# Shaping a helical minibinder against a bacterial tyrosine phosphatase

The target was a protein-tyrosine-phosphatase from Pseudomonadota, or possibly one domain of it.

Target sequence: MVTPGDSVQTRILLVCMGNICRSPMAHGMVRHRLRELRWQERVAVDSAGTHGYHAGSAPDERAQAATARRGIDISDLRARAVAAEDFTRFDLILAMDEDNLASLREAAAVEYRQKIHLFMEYAAGDAGRSVPDPYYGGPIGFERVLDMVEEATEGLLQRLQAGFDER

The binder was an 80-residue miniprotein.

Starting sequence: NRELRLFIRYFARHFKKARRELIREIRDPRSSREDVQDALDRYRMVQEDFARFLQRYREQDPRRDIEEALREFRRLLRRR

Modelled complex:
């Protein structure tokens, strides 16, 4: 995890239920793209789950395999539950699906709900889609998640770039 | 009982999805035996994980009403 520091301008939290499949894949994709753009000192990314059932676990081996096929290593990530501090610390909190979104909004004090959105709102075209949970599906499900994650990541980066250009 | 509601919805969703996929494979004459078996294995995995969840839920507090959880689960399975 990149230490949030003096130069960080935006902090982003990516959230699914268990933090072992969807949010680690999204975390890895965003982190990878930030490094490619050399934005890792300006944007911090982390991930968490709406439930701590898997706390301490590495990502699901299938999620790791899928990201590795795209040159992305997420083996260092460890599952954790969303903490109360996350709502104040993070500028943008992005849910993978509608259930995650509802859980986050339930947990957040009212003043923080405006920073909580669906991740796929950043995807071109079909805003409001949920990223499906691939856990009980076949291997194609993990690749589909990564395609969706990549699409939303690109939209997120474009939004962040526009903010940087306006400075 | 936020934990219960979260996991009951989670398992019901995956149960319904796996059930639909299994039925589709069984009914499709182009499906291989392997296609059907894969769908059945995924369906069974959801069942086994749900059973383990209920076991853990009850072990955390013996006073917990497992019957209420089962009623809620069955109700969610009837919805489309």
């Amino acid at each position: 995890m990149v230490t949030p520091g003096d130069s960080v301008q935006t902090r982003i939290l990516l959230v699914c239920m268990g933090n072992i499949c969807r949010s680690p894949m999204a975390h890895g994709m965003v982190r990878h793209r930030l490094r490619e753009l050399r934005w890792q000192e300006r944007v911090a990314v982390d991930s968490a789950g709406t439930h701590g059932y898997h706390a301490g676990s590495a990502p699901d081996e299938r999620a790791q395999a899928a990201t590795a096929r795209r040159g992305i290593d997420i083996s260092d990530l460890r599952a954790r539950a969303v903490a109360a501090e996350d709502f104040t610390r993070f500028d943008l909190i992005l849910a993978m699906d509608e259930d995650n979104l509802a859980s986050l909004r339930e947990a957040a004090a009212v003043e923080y709900r405006q920073k909580i959105h669906l991740f796929m709102e950043y995807a071109a075209g079909d805003a409001g889609r949920s990223v499906p949970d691939p856990y009980y599906g076949g291997p194609i499900g993990f690749e589909r998640v990564l395609d969706m994650v990549e699409e939303a990541t690109e939209g997120l980066l474009q939004r962040l770039q526009a903010g940087f250009d306006e400075r | 009982n936020r934990e219960l509601r979260l996991f009951i919805r989670y398992f019901a969703r995956h149960f319904k999805k796996a059930r639909r996929e299994l039925i589709r494979e069984i009914r499709d004459p182009r499906s291989s035996r392997e296609d059907v078996q894969d769908a059945l294995d995924r369906y069974r995995m959801v069942q086994e994980d749900f059973a383990r969840f209920l076991q853990r839920y009850r072990e955390q507090d013996p006073r917990r009403d497992i019957e209420e959880a089962l009623r809620e689960f069955r109700r969610l399975l009837r919805r489309r």

The target's site lay mostly in loops, which supplied M17, the stretch T50, H51, G52 and Y53, and the cluster D133, Y135, Y136 and G137. Helices contributed R62, D99 and S103.

Every structure and binding change here came from a model that predicts each variant's complex and rates its interface; nothing was measured. Each step mutated the best design so far, called the reference, and was compared with it.

## The binder's helical faces

Step 1 introduced H14R/V46K, one mutation in each of the binder's first two helices. The starting design could not be placed reliably on the target, so neither old residue had a known partner. The variant underperformed in silico. It too lacked a dependable pose, leaving no contacts to explain the result.

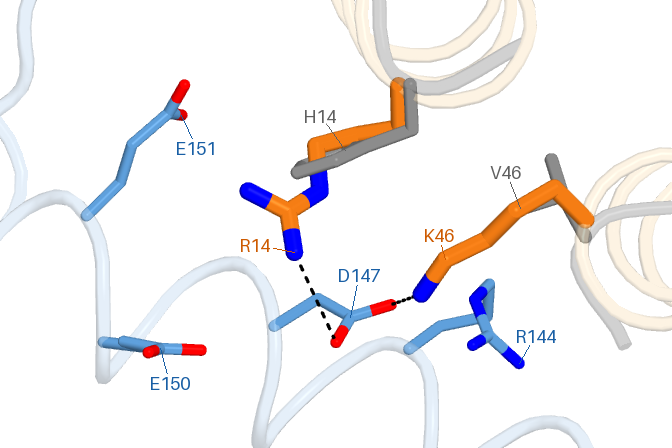
H14R/V46K near target R144, D147, E150 and E151, with the old binder overlaid on the new pose; in close-ups, old side chains are gray, new ones orange and target residues blue. The close-ups each come from a single predicted structure, whose polar contacts are dashed; the description keeps to bonds found in a majority of the models.

Step 2 tried H14R alone, replacing the same unplaced histidine. Predicted binding was weaker, and the binder's position remained uncertain. Arginine was therefore unfavorable even without V46K, for reasons the structure could not show.

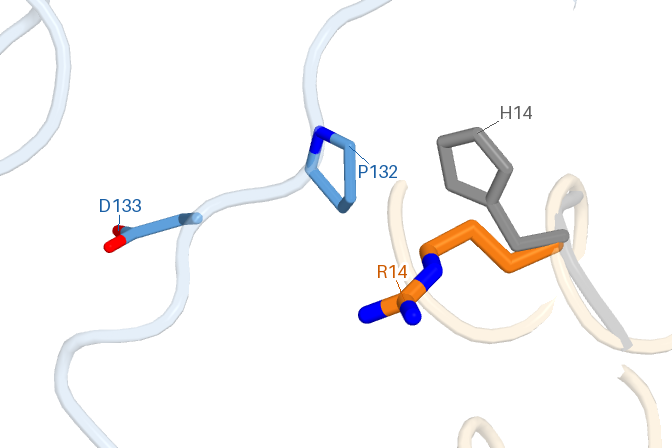
H14R near target P132 and D133, with the old binder overlaid on the new pose.

Step 3 combined L6H/R9K/H14K, at three helix 1 positions with no established contacts. The set was predicted to be harmful. Again no trustworthy pose emerged, and the loss could not be assigned to any one mutation.

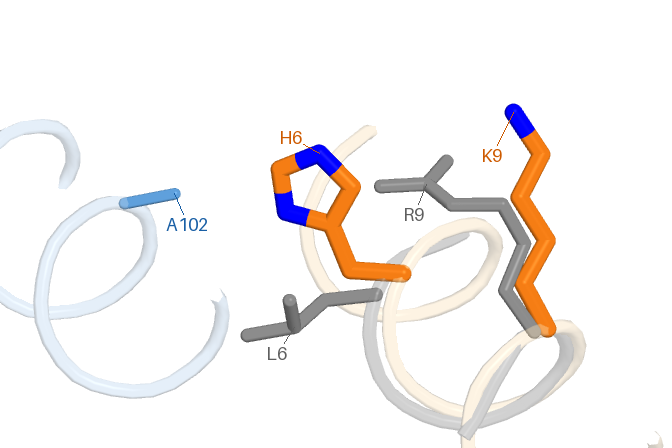
L6H/R9K near target A102, with the old binder overlaid on the new pose.

Step 4, F7Y, added a hydroxyl to a helix 1 phenylalanine whose partners were likewise unknown. It was predicted to be deleterious. The binder still had no settled position, so the cause was unclear, and the starting design remained the reference.

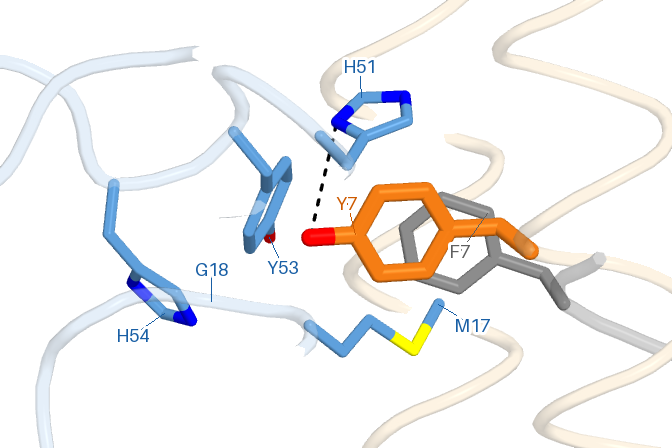
F7Y with target M17, G18, H51, Y53 and H54.

Step 5 made L6M/H14N, returning to two residues without defined contacts. This variant outperformed the start in silico and became the reference. The complex now had a credible pose: binder M6 packed against target M17, T50 and H51, while binder N14 lay against target Y136. A flexible methionine may fit that uneven surface better than a branched leucine, and a small, neutral asparagine may suit the space beside the tyrosine. Neither mutation was tested alone, so the credit belonged to the pair.

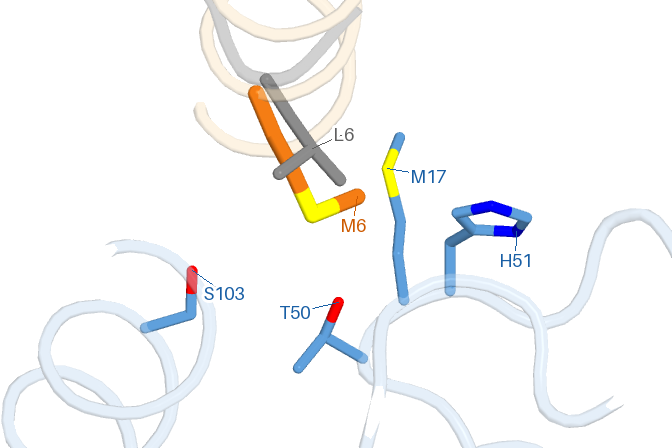
L6M with target M17, T50, H51 and S103.

Step 6, E3H, replaced a glutamate near the start of helix 1 that only grazed target H51. Predicted binding weakened, and the binder lost its defined placement. So light a contact did not readily explain this, but the negative charge may have mattered, either near the target's histidine or in stabilizing the first turn of the helix. E3 stayed.

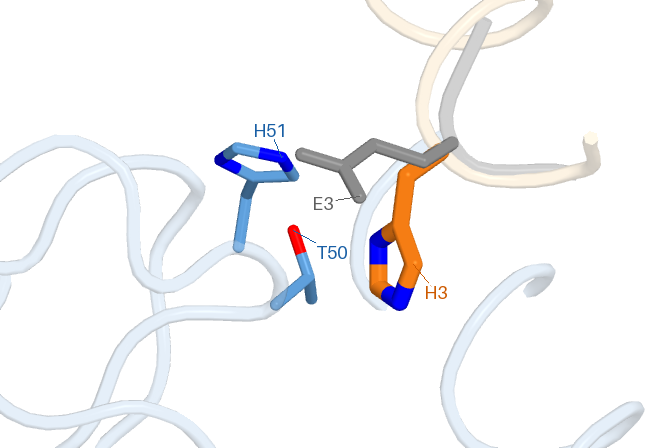
E3H with target T50 and H51.

## Around the target's Y136

Step 7, V46I, enlarged a helix 2 valine that packed against target Y136. The mutation was predicted to be neutral, and the reference kept its valine. Isoleucine met the same ring, and binder E3 gained a hydrogen bond to target H51 without an evident benefit. The extra carbon apparently fitted but added little.

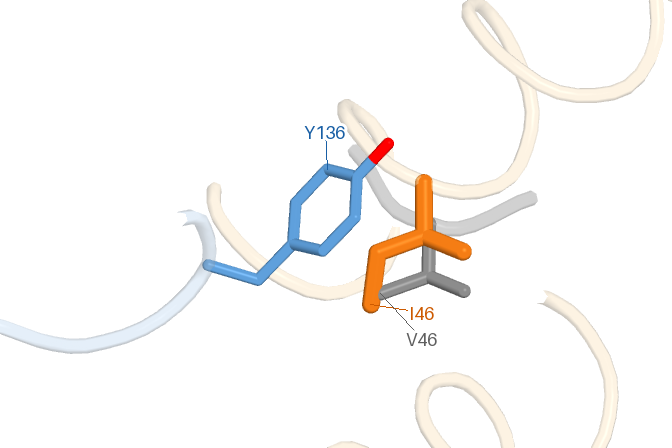
V46I with target Y136.

Step 8 paired N14I/D49L. Both old residues rested against target Y136, and binder D49 also hydrogen-bonded to it. Predicted binding was far weaker, and the pair was discarded. No reliable pose remained. Leucine cannot replace the aspartate's hydrogen bond, and the tyrosine may need polar neighbors, although either mutation could have caused the loss.

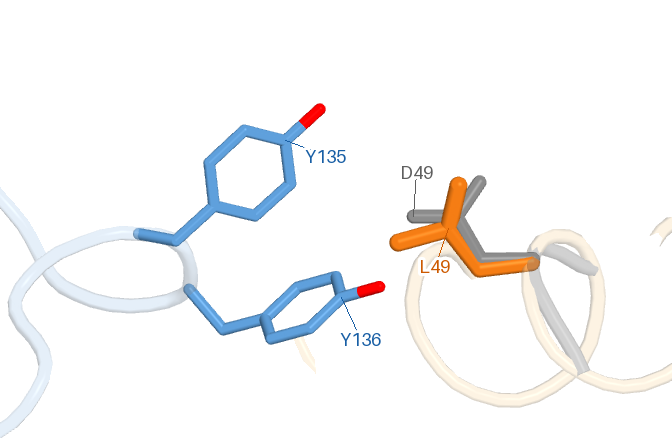
D49L with target Y135 and Y136, the variant overlaid on the earlier design's pose.

In step 9, the mutations were F7E/V46L. Binder F7 had packed against target M17, H51 and Y53, and binder V46 against target Y136. The variant underperformed badly in silico and could no longer be placed with confidence. Putting a charge among methionine and aromatic side chains was a plausible cause. Leucine is shaped differently from the tolerated isoleucine, however, so V46L could not be cleared.

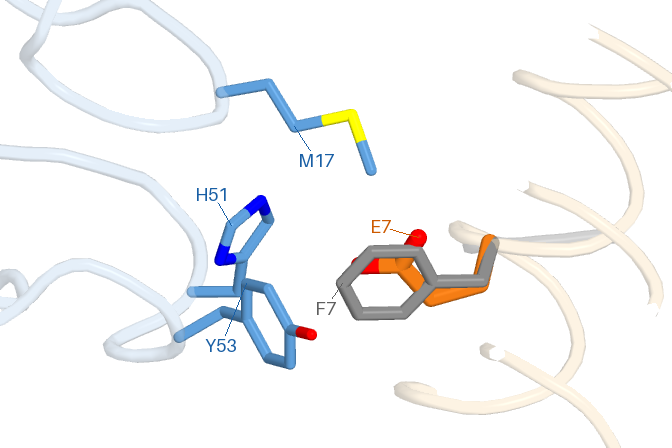
F7E with target M17, H51 and Y53, the variant overlaid on the earlier design's pose.

Step 10, A18L, lengthened a helix 1 alanine that had no consistent contact with the target. It was predicted to be beneficial and was carried forward. The leucine reached target Y136, one helical turn beyond binder N14. Elsewhere, binder M45 came to pack against target Y135, and binder R56 formed a hydrogen bond to the backbone of target Y53. The larger nonpolar side chain probably covered more of Y136 and helped seat both helices.

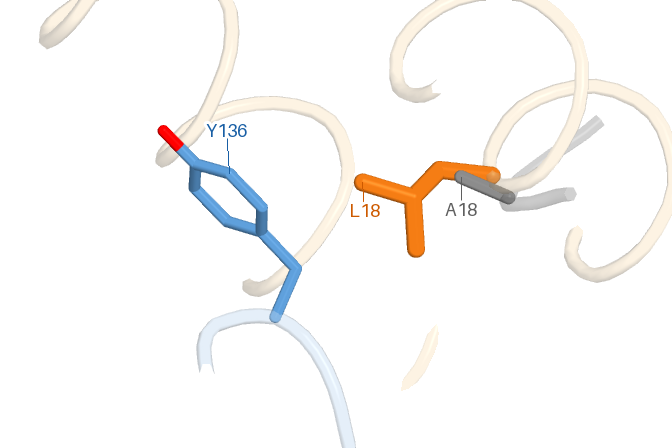
A18L with target Y136.

## Helix 1 and a binder loop

Step 11 introduced F7L/F11Y. Binder F7 lay against target M17, H51 and Y53, whereas binder F11 just brushed target Y136. Predicted binding was stronger, making this the new reference. L7 kept the packing with M17 and H51, and Y11 lightly touched both Y53 and Y136 on the target. Position 7 evidently did not require an aromatic ring, but the contacts offered no clear reason for the gain or for crediting either mutation.

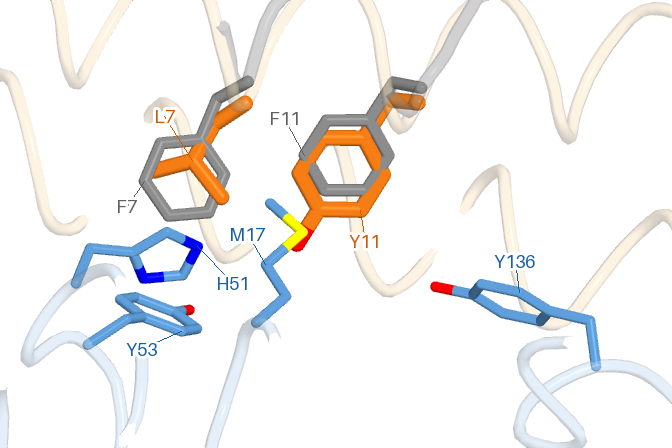
F7L/F11Y with target M17, H51, Y53 and Y136.

Step 12, R64E, reversed the charge of a binder loop residue that made no lasting target contact. The change was predicted to be helpful and was kept. E64 also stayed clear of the target, but binder Y57 now packed against target Y53, while binder L7 lost its contact with target M17. The effect was presumably indirect, perhaps through easing repulsion within this arginine-rich binder.

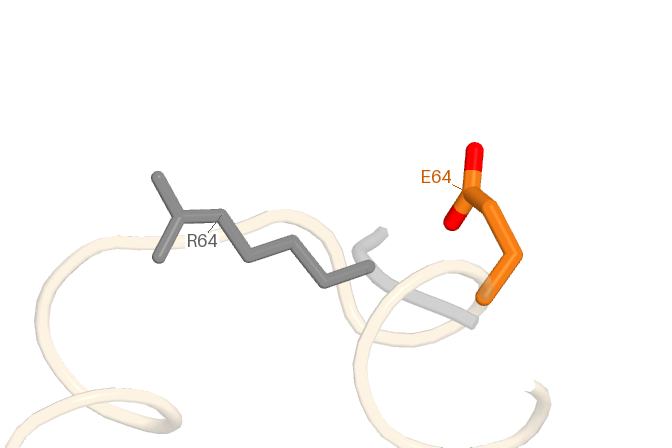
R64E, with no target residue close enough to be drawn.

Step 13, L7A, shortened the leucine, which in the current reference packed against target H51 and Y53. The mutation was predicted to be strongly deleterious, so L7 stayed. Alanine only skimmed target M17 and H51. Binder M6 also lost target M17, and binder Y57 lost target Y53; a new backbone hydrogen bond between binder E3 and target H51 did not compensate. This single mutation suggested that bulk at position 7 supported the packing around it.

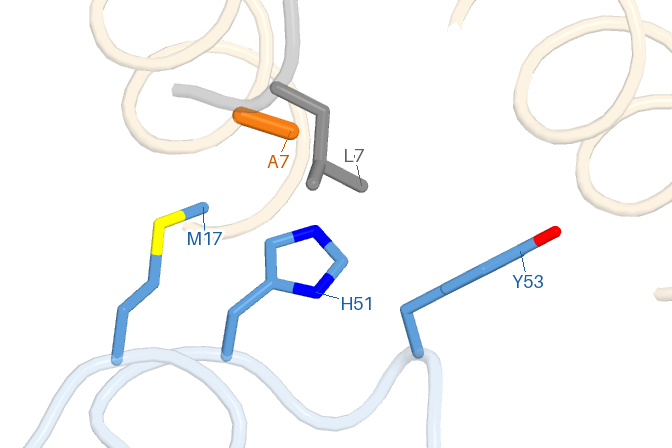
L7A with target M17, H51 and Y53.

## Between the target's Y53 and Y136 loops

Step 14 combined N14I/D49W/R56I. Binder N14 and D49 contacted target Y136, the latter with a hydrogen bond, while binder R56 packed against target Y53 and hydrogen-bonded to its backbone. Predicted binding fell sharply, and the reference was unchanged. The variant had no dependable pose. Trading three polar side chains for hydrophobic ones probably sacrificed hydrogen bonds, and tryptophan may have crowded Y136. Since N14I was also present in step 8, its effect remained entangled with that of losing D49.

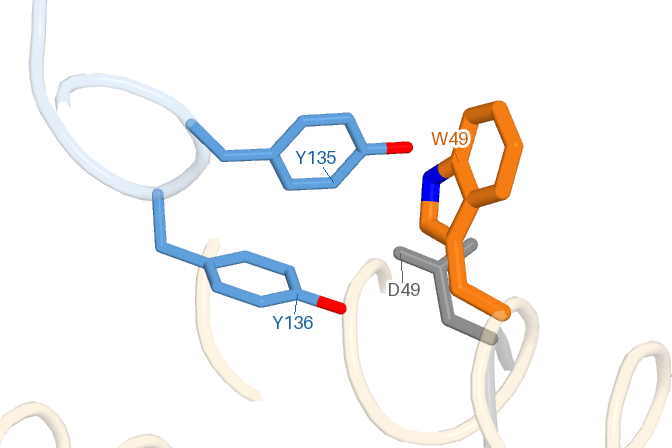
D49W with target Y135 and Y136, the variant overlaid on the earlier design's pose.

Step 15 made M6F/R13H/F53K. Binder M6 sat against target M17, T50 and H51, binder R13 had only marginal contact with target D99, and the binder's F53 packed against the target's Y53. Together the mutations were predicted to be very harmful, and none was kept. The pose became uncertain again. A rigid ring might not fit where methionine did, and lysine would remove an aromatic partner of Y53, but these effects were not separated.

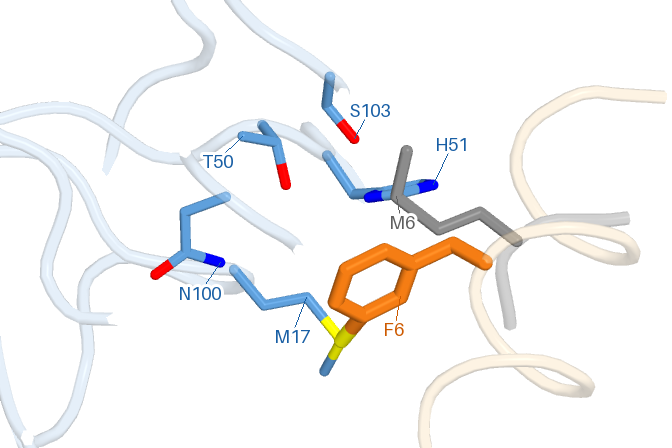
M6F with target M17, T50, H51, N100 and S103.

Step 16 introduced E3D/R56D/Y57F. Binder E3 by now packed against target H51 and hydrogen-bonded to the backbone of target G52. Binder R56 and Y57 both lay against target Y53, with R56 also bonded to its backbone. The variant outperformed the reference in silico and replaced it. D3 preserved the glutamate's contacts, D56 packed against and hydrogen-bonded to Y53 itself, and F57 no longer held a steady contact. Binder R2 gained a hydrogen bond to the backbone of target T50. Shorter polar side chains may have fitted this loop more closely, although no single mutation could claim the gain.

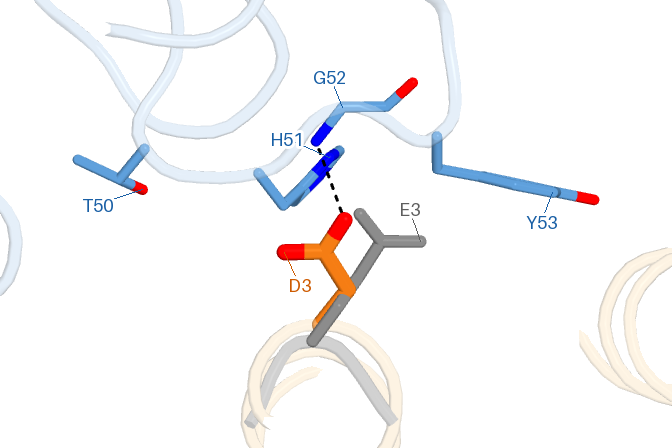
E3D with target T50, H51, G52 and Y53.

## The whole interface

The design from step 16 was the best overall, carrying E3D/L6M/F7L/F11Y/H14N/A18L/R56D/Y57F/R64E. Its predicted binding was far stronger than that of the start, and its interface was modelled with confidence.

Final sequence: NRDLRMLIRYYARNFKKLRRELIREIRDPRSSREDVQDALDRYRMVQEDFARFLQDFREQDPREDIEEALREFRRLLRRR

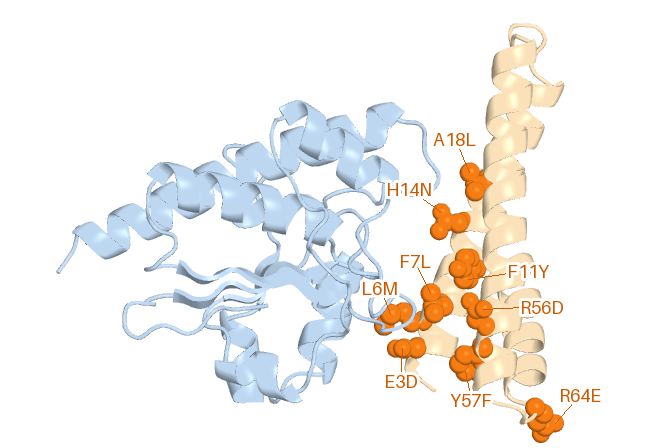
The final complex, with the target in pale blue, the binder in pale orange and side chains that differ from the start as orange spheres.

The predictions favored a binder that engaged two neighboring patches. At the target's M17 and T50–Y53 loop, they favored nonpolar packing from binder M6, L7 and F53, with enough bulk at position 7. Polar residues bordered that packing: binder R2 and D3 hydrogen-bonded to the loop's backbone, and binder D56 to target Y53. An acidic side chain suited position 3.

At target Y136, the favored arrangement mixed nonpolar L18, M45 and valine or isoleucine at position 46 with polar N14 and the hydrogen-bonding D49. Binder Y10 bridged the patches, packing against target M17 and Y136 and hydrogen-bonding to target D133, while binder R42 lay against target G137. Positions 2, 10, 42 and 45 were never mutated, so their roles rested on modelled contacts alone. Outside the interface, glutamate was preferred to arginine at position 64.

The clearest things to avoid were alanine at position 7 and histidine at position 3, along with arginine at 14 and tyrosine at 7 in the starting design. On the weaker evidence of combined mutations, the predictions also disfavored charge at positions 7 and 53, a ring at position 6, and hydrophobic replacements for the polar residues beside target Y136.